# Sequence changes in a nanobody against a bacterial SCP orthologue domain-containing protein

The target is a bacterial SCP orthologue domain-containing protein.

Target sequence: MPARLQPADPAAVAAALAHDDRSRAELKLLVKHFLAVLSERAPGASVEVRVPPYAAAQVIPGVRHTRGTPPAVVELDATTWIDLATGRLAWSQAMAEGRVRASGERADLSPHLPLGDAPTTS

Starting nanobody, numbered sequentially rather than by an antibody scheme: QVQLVESGGGLVQAGGSLRLSCAASGSIISSIGVGWYRQAPGKQRELVAAILVYGVTEYADSVKGRFTLSRDNAKNTVYLQMNSLKPEDTAVYYCNVRKGNEYWGQGTQVTVSS

Backbone model:
């Protein structure tokens, strides 16, 4: 099944991004929003992106397997996820600084970053 | 490959203004983060201002209220309007783009005389 996350209202996203000191509700909104954008941009289940405690999603088209292999896991905190998604932080910098924990097959989100405007439904 | 060309630097008297430009090719700047960094002699490169996805802007405390970012999507160019310049703003200013990884321009010198 495709991810059920849906992008949040753009005005709410912009308001939350404008705050320097975000509440837990704002962090949850932003984390879920950007996971939804990634899920729509790159639907699939080859990578599970986990942003505890707020959300997780499986994304990115699958790599062909000859055996049942679990998806790659990318785990990071909300601040790091939002910084990557907005382009404040480069993927290579996040990896070099140990801000992202990857397990399983190598997972490289850089081709999908940053996560700009949500798709329009015109 | 993203390529960046900065321009607009120069010598200006304290209290004056300059507008820096960063023209990008190889990617559309409206979908990526763009920032300005500066480096004074003997100092580390520091963030000055950034414009991120969704139009979020960030400014270093030392430049808030004096510097303004803007973006011209038709020209694929980001501008840094620098007003009320101080001698402390003297530095080489670099454009930076984040598209997964980082990309840097060659820099443009800004010198503010007293």
């Amino acid at each position: 099944m495709p991810a059920r996350l849906q992008p949040a209202d753009p005005a709410a996203v912009a308001a939350a991004l404008a705050h320097d000191d975000r509440s837990r509700a704002e962090l949850k909104l932003l984390v879920k929003h950007f996971l939804a954008v990634l899920s729509e941009r790159a639907p699939g289940a080859s990578v599970e992106v986990r942003v505890p405690p707020y959300a997780a999603a499986q994304v990115i088209p699958g790599v062909r397997h000859t055996r049942g292999t679990p998806p790659a896991v990318v785990e990071l905190d909300a601040t790091t996820w939002i910084d990557l998604a907005t382009g404040r932080l480069a993927w290579s910098q996040a990896m070099a600084e140990g801000r992202v924990r990857a397990s399983g097959e190598r997972a490289d989100l850089s081709p999908h970053l940053p996560l700009g405007d949500a798709p329009t439904t015109s | 490959q993203v390529q960046l060309v900065e321009s607009g630097g120069g010598l200006v008297q304290a209290g004056g203004s300059l507008r820096l430009s960063c023209a990008a090719s190889g990617s559309i700047i409206s979908s990526i983060g763009v920032g300005w960094y500066r480096q004074a002699p003997g100092k580390q490169r520091e963030l000055v201002a950034a414009i991120l996805v969704y139009g979020v802007t960030e400014y270093a405390d030392s430049v808030k209220g004096r510097f303004t970012l803007s973006r011209d999507n038709a020209k694929n160019t980001v501008y840094l309007q620098m007003n009320s310049l101080k001698p402390e703003d003297t530095a080489v200013y670099y454009c930076n783009v984040r598209k997964g990884n980082e990309y840097w321009g060659q820099g443009t010198q800004v010198t503010v005389s007293s």

All structures and binding outcomes here are computed, and none has been measured in an experiment.

## L52Y

Binder L52, in CDR2, rests against target T86 and R88. With L52Y, predicted binding improves, and this variant becomes the best design so far. The tyrosine keeps both contacts and also reaches target G87. Its broad ring probably covers this stretch of the target more fully than leucine does.

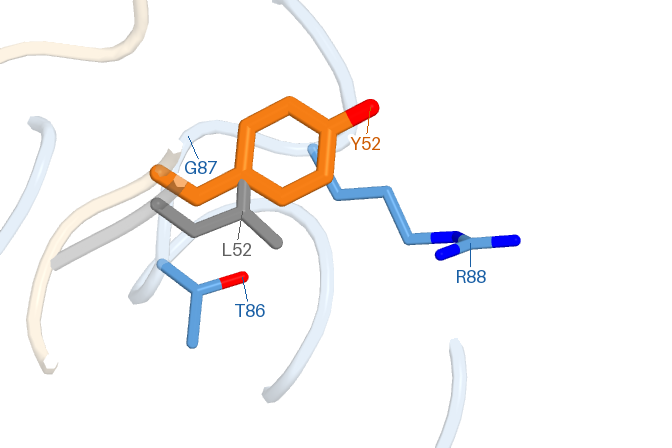
L52Y, with the old side chain in gray, the new one in orange and target T86, G87 and R88 in blue. Each close-up shows one of several predicted models, with close polar atoms joined by dashes; a bond that most other predictions lack is treated as absent in the text.

## G100E

Binder G100, in CDR3, forms backbone hydrogen bonds with the backbone of target W91 and L113. The outcome of G100E for engagement of the target is a predicted loss, so glycine stays.

The glutamate only grazes target A90, W91, S92 and S110, and the backbone bonds disappear. Binder N101 also loses its hydrogen bond to target S92, while binder Y54 and E102 lose contact with target G116 and A90, respectively. A side chain here may keep the backbones too far apart to pair.

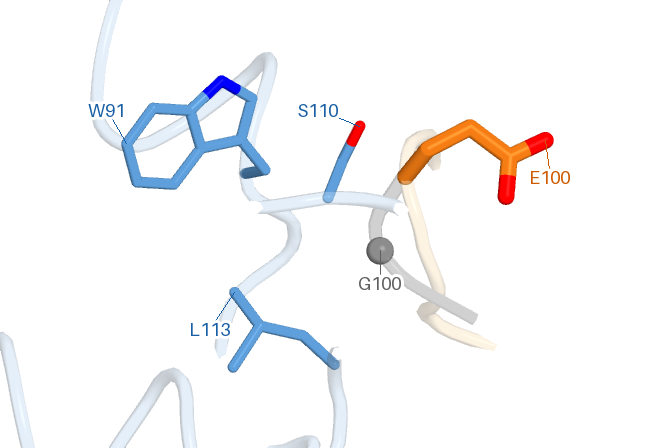
G100E with target W91, S110 and L113.

## T57I

Binder T57 lies in CDR2 and has no stable contact with the target. For variant T57I, computed affinity roughly matches that of the best design so far, and the change is not kept. Isoleucine makes no lasting contact either, which probably explains why exchanging a polar side chain for a hydrophobic one matters so little.

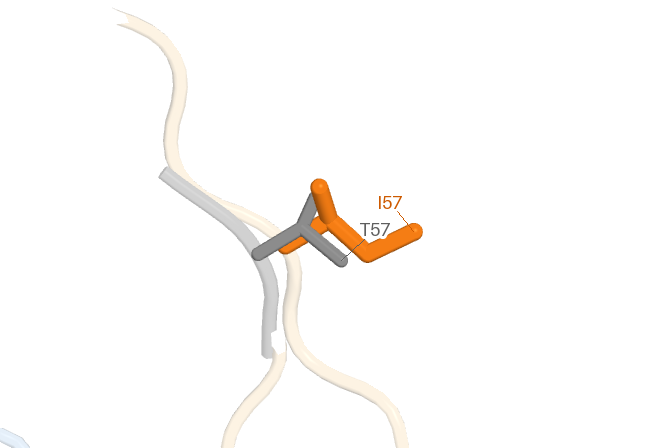
T57I, with no target residue near enough to be drawn.

## E58V, G100R and E102D

In the binder, E58 of CDR2 forms a salt bridge with target R88, G100 bonds to the backbone of target W91 and L113, and E102 of CDR3 lies against target A90. Together, E58V, G100R and E102D badly hurt predicted binding, and all are dropped.

The variant cannot be placed reliably on the target, so its contacts are unknown. Removing the salt bridge and crowding the glycine site with arginine are both plausible causes, but their effects cannot be separated.

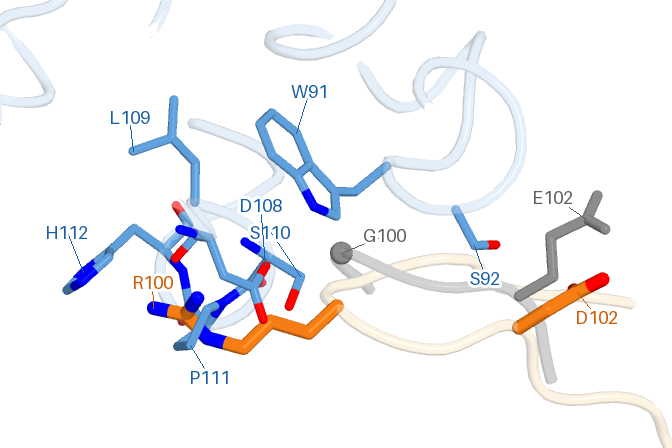
G100R and E102D laid onto the earlier design's pose, with target W91, S92 and D108 through H112.

## Y54F

Binder Y54, in CDR2, sits against target V13, L17, F34, G116 and D117 and hydrogen-bonds to target H33. The Y54F variant is predicted to be a worse binder than the best design so far, and tyrosine is retained.

Phenylalanine still meets target L17, F34 and G116, but the other contacts go, as does the bond from binder N101 to target S92. The side chains differ only by a hydroxyl, so its bond to target H33 probably helps seat the ring in this largely hydrophobic patch.

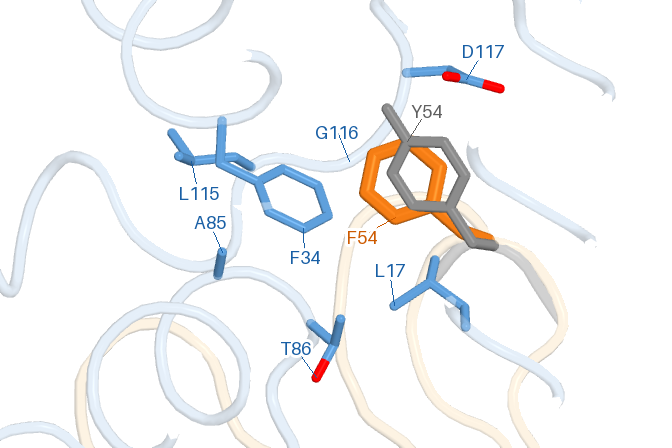
Y54F with target residues including L17, F34, G116 and D117.

## I28T, I32L and N101Y

In the binder's CDR1, I28 has no persistent target contact and I32 leans on target P114. Binder N101, in CDR3, hydrogen-bonds to the backbone of target S92. The prediction for I28T, I32L and N101Y together is a probable loss in affinity, and the set is not carried forward.

Binder T28 stays out of contact and L32 still meets target P114, while Y101 gives up the hydrogen bond and only brushes target S110. That lost bond is a possible cause, although this variant isolates none of the changes.

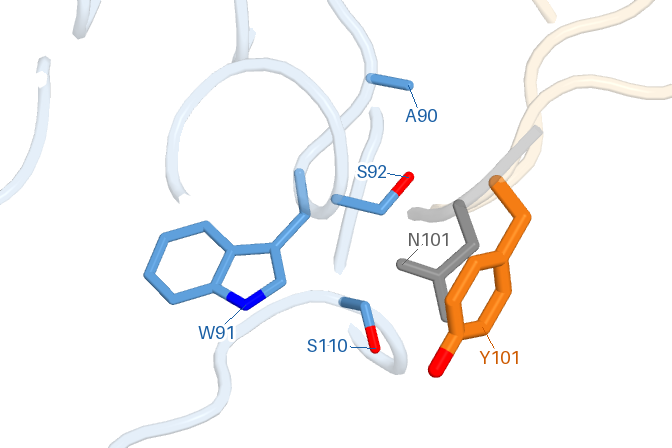
N101Y with target A90, W91, S92 and S110.

## G100N

This change puts asparagine in place of binder G100, the backbone partner of target W91 and L113. With G100N, modelled binding suffers, and the best design so far stands.

Asparagine makes only glancing contact with target S110, P111 and L113, and the backbone bonds are gone. Binder V53 loses target P114, binder Y54 loses target G116, and binder N101 no longer bonds to target S92. A neutral residue thus behaves much like glutamate, which suggests a problem of space or backbone shape more than of charge.

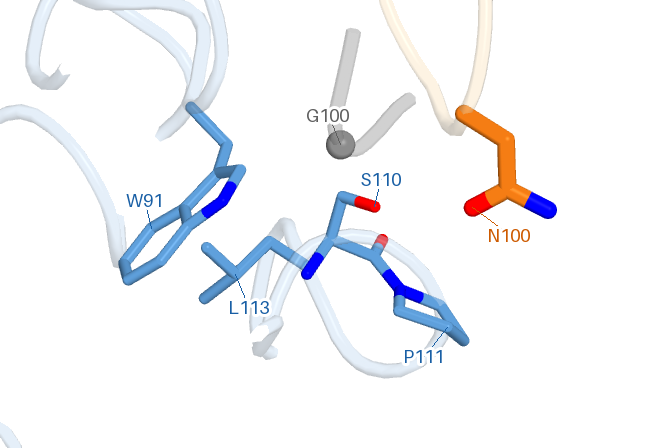
G100N with target W91, S110, P111 and L113.

## S31L, V56A and N101L

Binder S31 of CDR1 skims target P114, V56 of CDR2 contacts target L17, and N101 bonds to the backbone of target S92. The outcome of S31L, V56A and N101L for engagement of the target is a large predicted loss, and none is kept.

No dependable bound arrangement emerges. Alanine offers less hydrophobic surface than valine, leucine at 101 has no side-chain group for hydrogen bonding, and leucine at 31 adds bulk. Any of these could contribute.

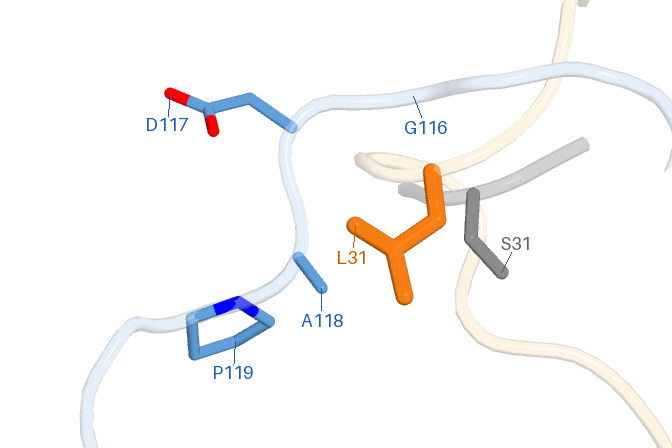
S31L with target G116, D117, A118 and P119.

## V53Q

Binder V53, in CDR2, shares a backbone hydrogen bond with target T86 and nestles against target T86, P114 and G116. For variant V53Q, computed affinity falls far below that of the best design so far, so valine stays.

The position of this variant on the target is too uncertain to give contacts. A likely explanation is that the longer, polar glutamine fits poorly into a space suited to a compact hydrophobic group, perhaps disturbing the backbone bond too.

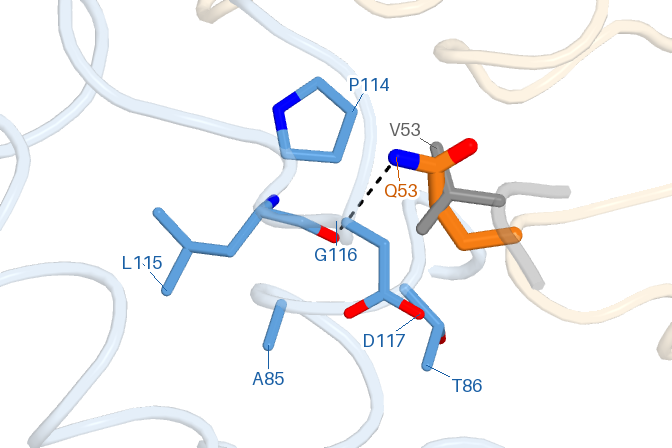
V53Q with target A85, T86 and P114 through D117.

## I32L

Binder I32, in CDR1, contacts target P114. On its own, the I32L change helps predicted binding and joins L52Y in the best design so far.

Leucine touches the same proline, so the contacts do not explain the gain, though its different branching may suit the ring better. The result suggests that the earlier loss with I28T, I32L and N101Y arose from one or both of the other changes.

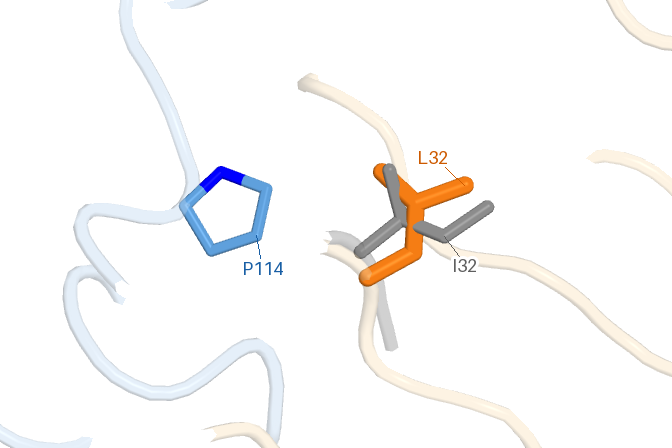
I32L with target P114.

## L32F, V56A and N101H

Binder L32 and V56 make hydrophobic contacts with target P114 and L17, respectively, and binder N101 hydrogen-bonds to target S92. In the prediction, the variant with L32F, V56A and N101H looks like a much worse binder than the best design so far, and it is discarded.

The modelled complex is too unreliable to show why. Like the S31L, V56A and N101L variant, it shortens V56 and replaces N101. Those shared features are suspects, but the larger ring at 32 could also be responsible.

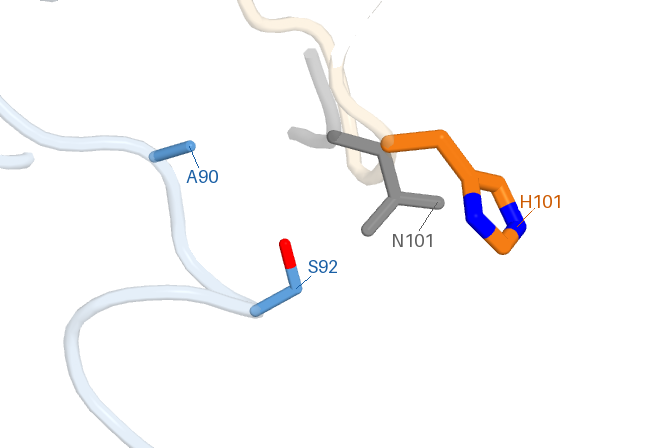
N101H laid onto the earlier design's pose, with target A90 and S92.

## S30D

Binder S30, in CDR1, has no consistent contact with the target. The prediction for S30D is a probable drop in affinity, and serine is retained. Aspartate also finds no steady partner, so direct contacts do not account for the result. The added charge might alter the loop's shape or its electrostatic surroundings.

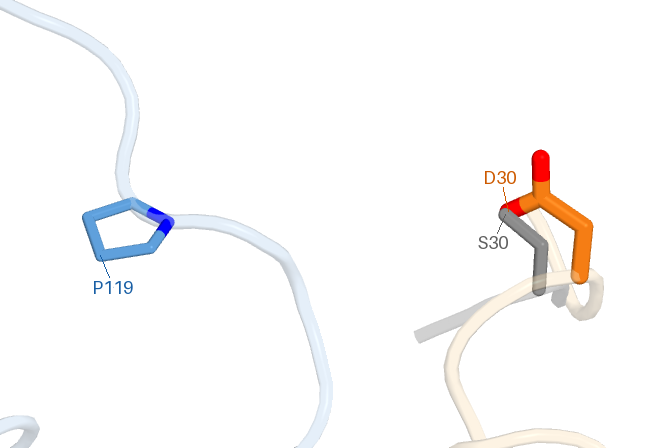
S30D with target P119.

## G100Y

Here tyrosine replaces binder G100, whose backbone pairs with target W91 and L113. With G100Y, predicted binding suffers severely, and the change is rejected.

No trustworthy placement on the target is found. Acidic, neutral polar and aromatic replacements have each done worse as single changes, with the bulkiest showing a large loss. This fits a close backbone approach that leaves little room for a side chain.

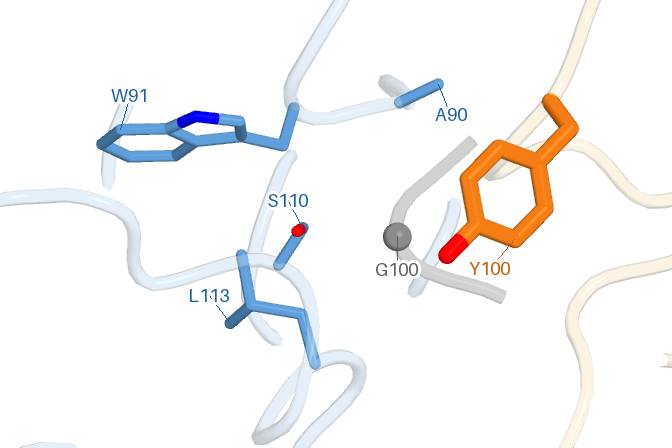
G100Y laid onto the earlier design's pose, with target A90, W91, S110 and L113.

## G33Y, Y52L and T57I

Binder G33, in CDR1, lightly touches target T86, G87 and P114. Binder Y52 covers target T86, G87 and R88, while T57 has no regular partner. The outcome of G33Y, Y52L and T57I for engagement of the target is a predicted improvement. All three enter the best design so far, returning position 52 to its original leucine.

Binder Y33 now lies against target G87 and R88, L52 contacts target T86 and R88, and I57 remains unengaged. Binder R98 no longer rests on target R88, and binder G100 loses its bond to target W91. The new ring may take over the coverage of target G87 that binder Y52 supplied, but G33Y is not tested alone, so the gain belongs to the combination.

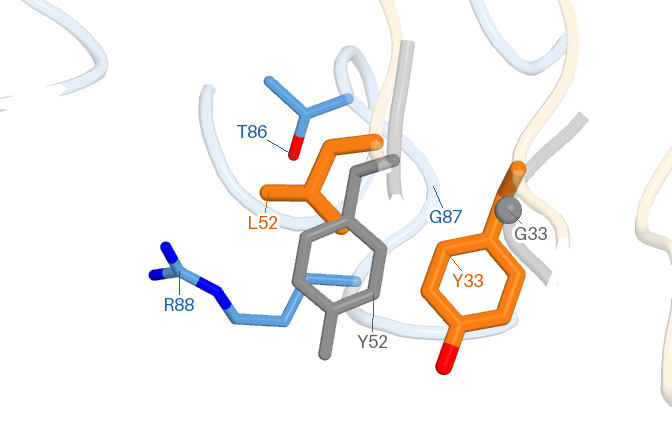
Y52L and G33Y with target T86, G87 and R88.

## E102D

Binder E102, in CDR3, rests on target A90. For variant E102D, computed affinity increases relative to the best design so far, and the change is kept.

The shorter aspartate retains the negative charge but hardly reaches target A90. Elsewhere, binder Y54 gains contact with target A14, and binder R98 with target G87. The benefit may therefore be indirect, with the shorter side chain letting the rest of the interface settle closer.

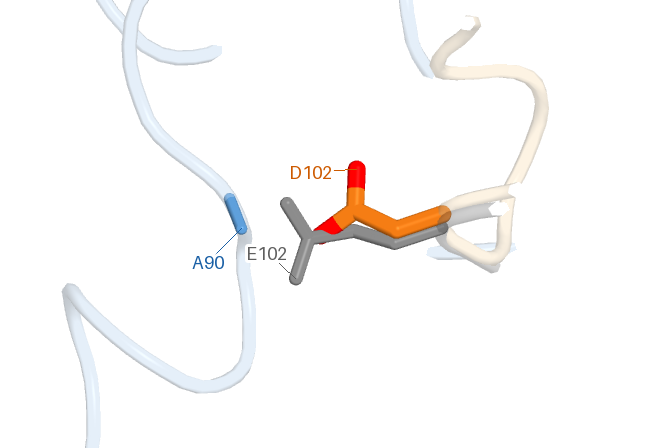
E102D with target A90.

## S31L, Y33L and Y54F

Binder S31 grazes target P114, G116 and D117, and binder Y33 contacts target G87 and R88. Binder Y54 sits among target P10, V13, A14, L17, H33, F34 and G116, hydrogen-bonding to the histidine. Together, S31L, Y33L and Y54F sharply hurt predicted binding and are not adopted.

The variant has no well-defined binding position. Y54F was already unfavorable alone, and losing the ring at 33 or adding bulk at 31 may compound that effect, but their shares are unknown.

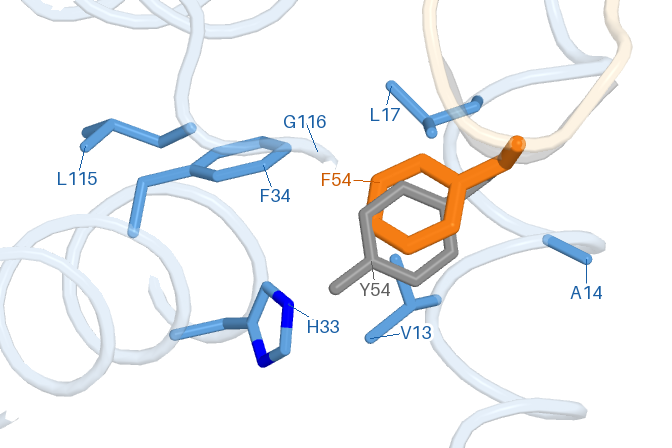
Y54F with target residues including V13, A14, L17, H33 and F34.

## The resulting design

The best design overall carries I32L, G33Y, T57I and E102D. It is predicted to bind far better than the starting nanobody, and its interface is modelled with confidence.

Final sequence: QVQLVESGGGLVQAGGSLRLSCAASGSIISSLYVGWYRQAPGKQRELVAAILVYGVIEYADSVKGRFTLSRDNAKNTVYLQMNSLKPEDTAVYYCNVRKGNDYWGQGTQVTVSS

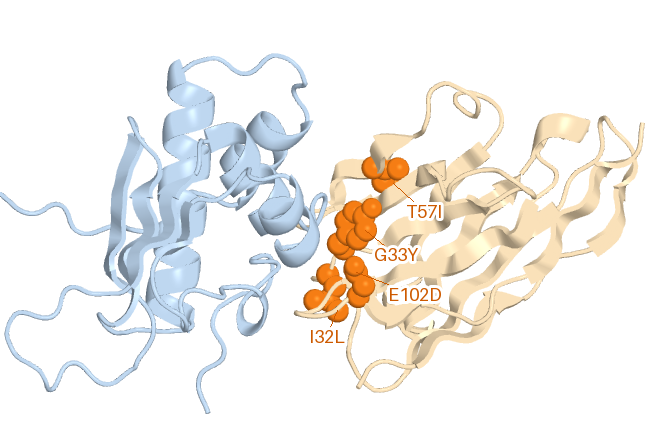
The final complex, with the target in pale blue, the binder in pale orange and side chains that differ from the start as orange spheres.

## What the target wants from a binder

In CDR2, the predictions favor tyrosine at binder 54, with its ring against the target's hydrophobic helical surface and its hydroxyl available to target H33. They also favor compact, hydrophobic valine at 53, whose backbone bonds to target T86. Binder V56 against target L17 and the salt bridge from binder E58 to target R88 persist, although neither is tested alone.

Around target T86 to R88, the favored designs supply a tyrosine from binder 52 or 33, and the best pairs Y33 with L52. Leucine is preferred to isoleucine at binder 32, against target P114. Binder 57 accepts either threonine or isoleucine.

In CDR3, binder R98 hydrogen-bonds to the backbone of target G87 and R88. The predictions favor glycine at binder 100, for backbone pairing with target L113, and aspartate over glutamate at 102.

They argue against adding a side chain at binder 100, placing glutamine at 53, removing the hydroxyl at 54 or introducing aspartate at 30. Replacing binder N101 or shortening V56 also warrants caution, though that evidence comes only from combined changes.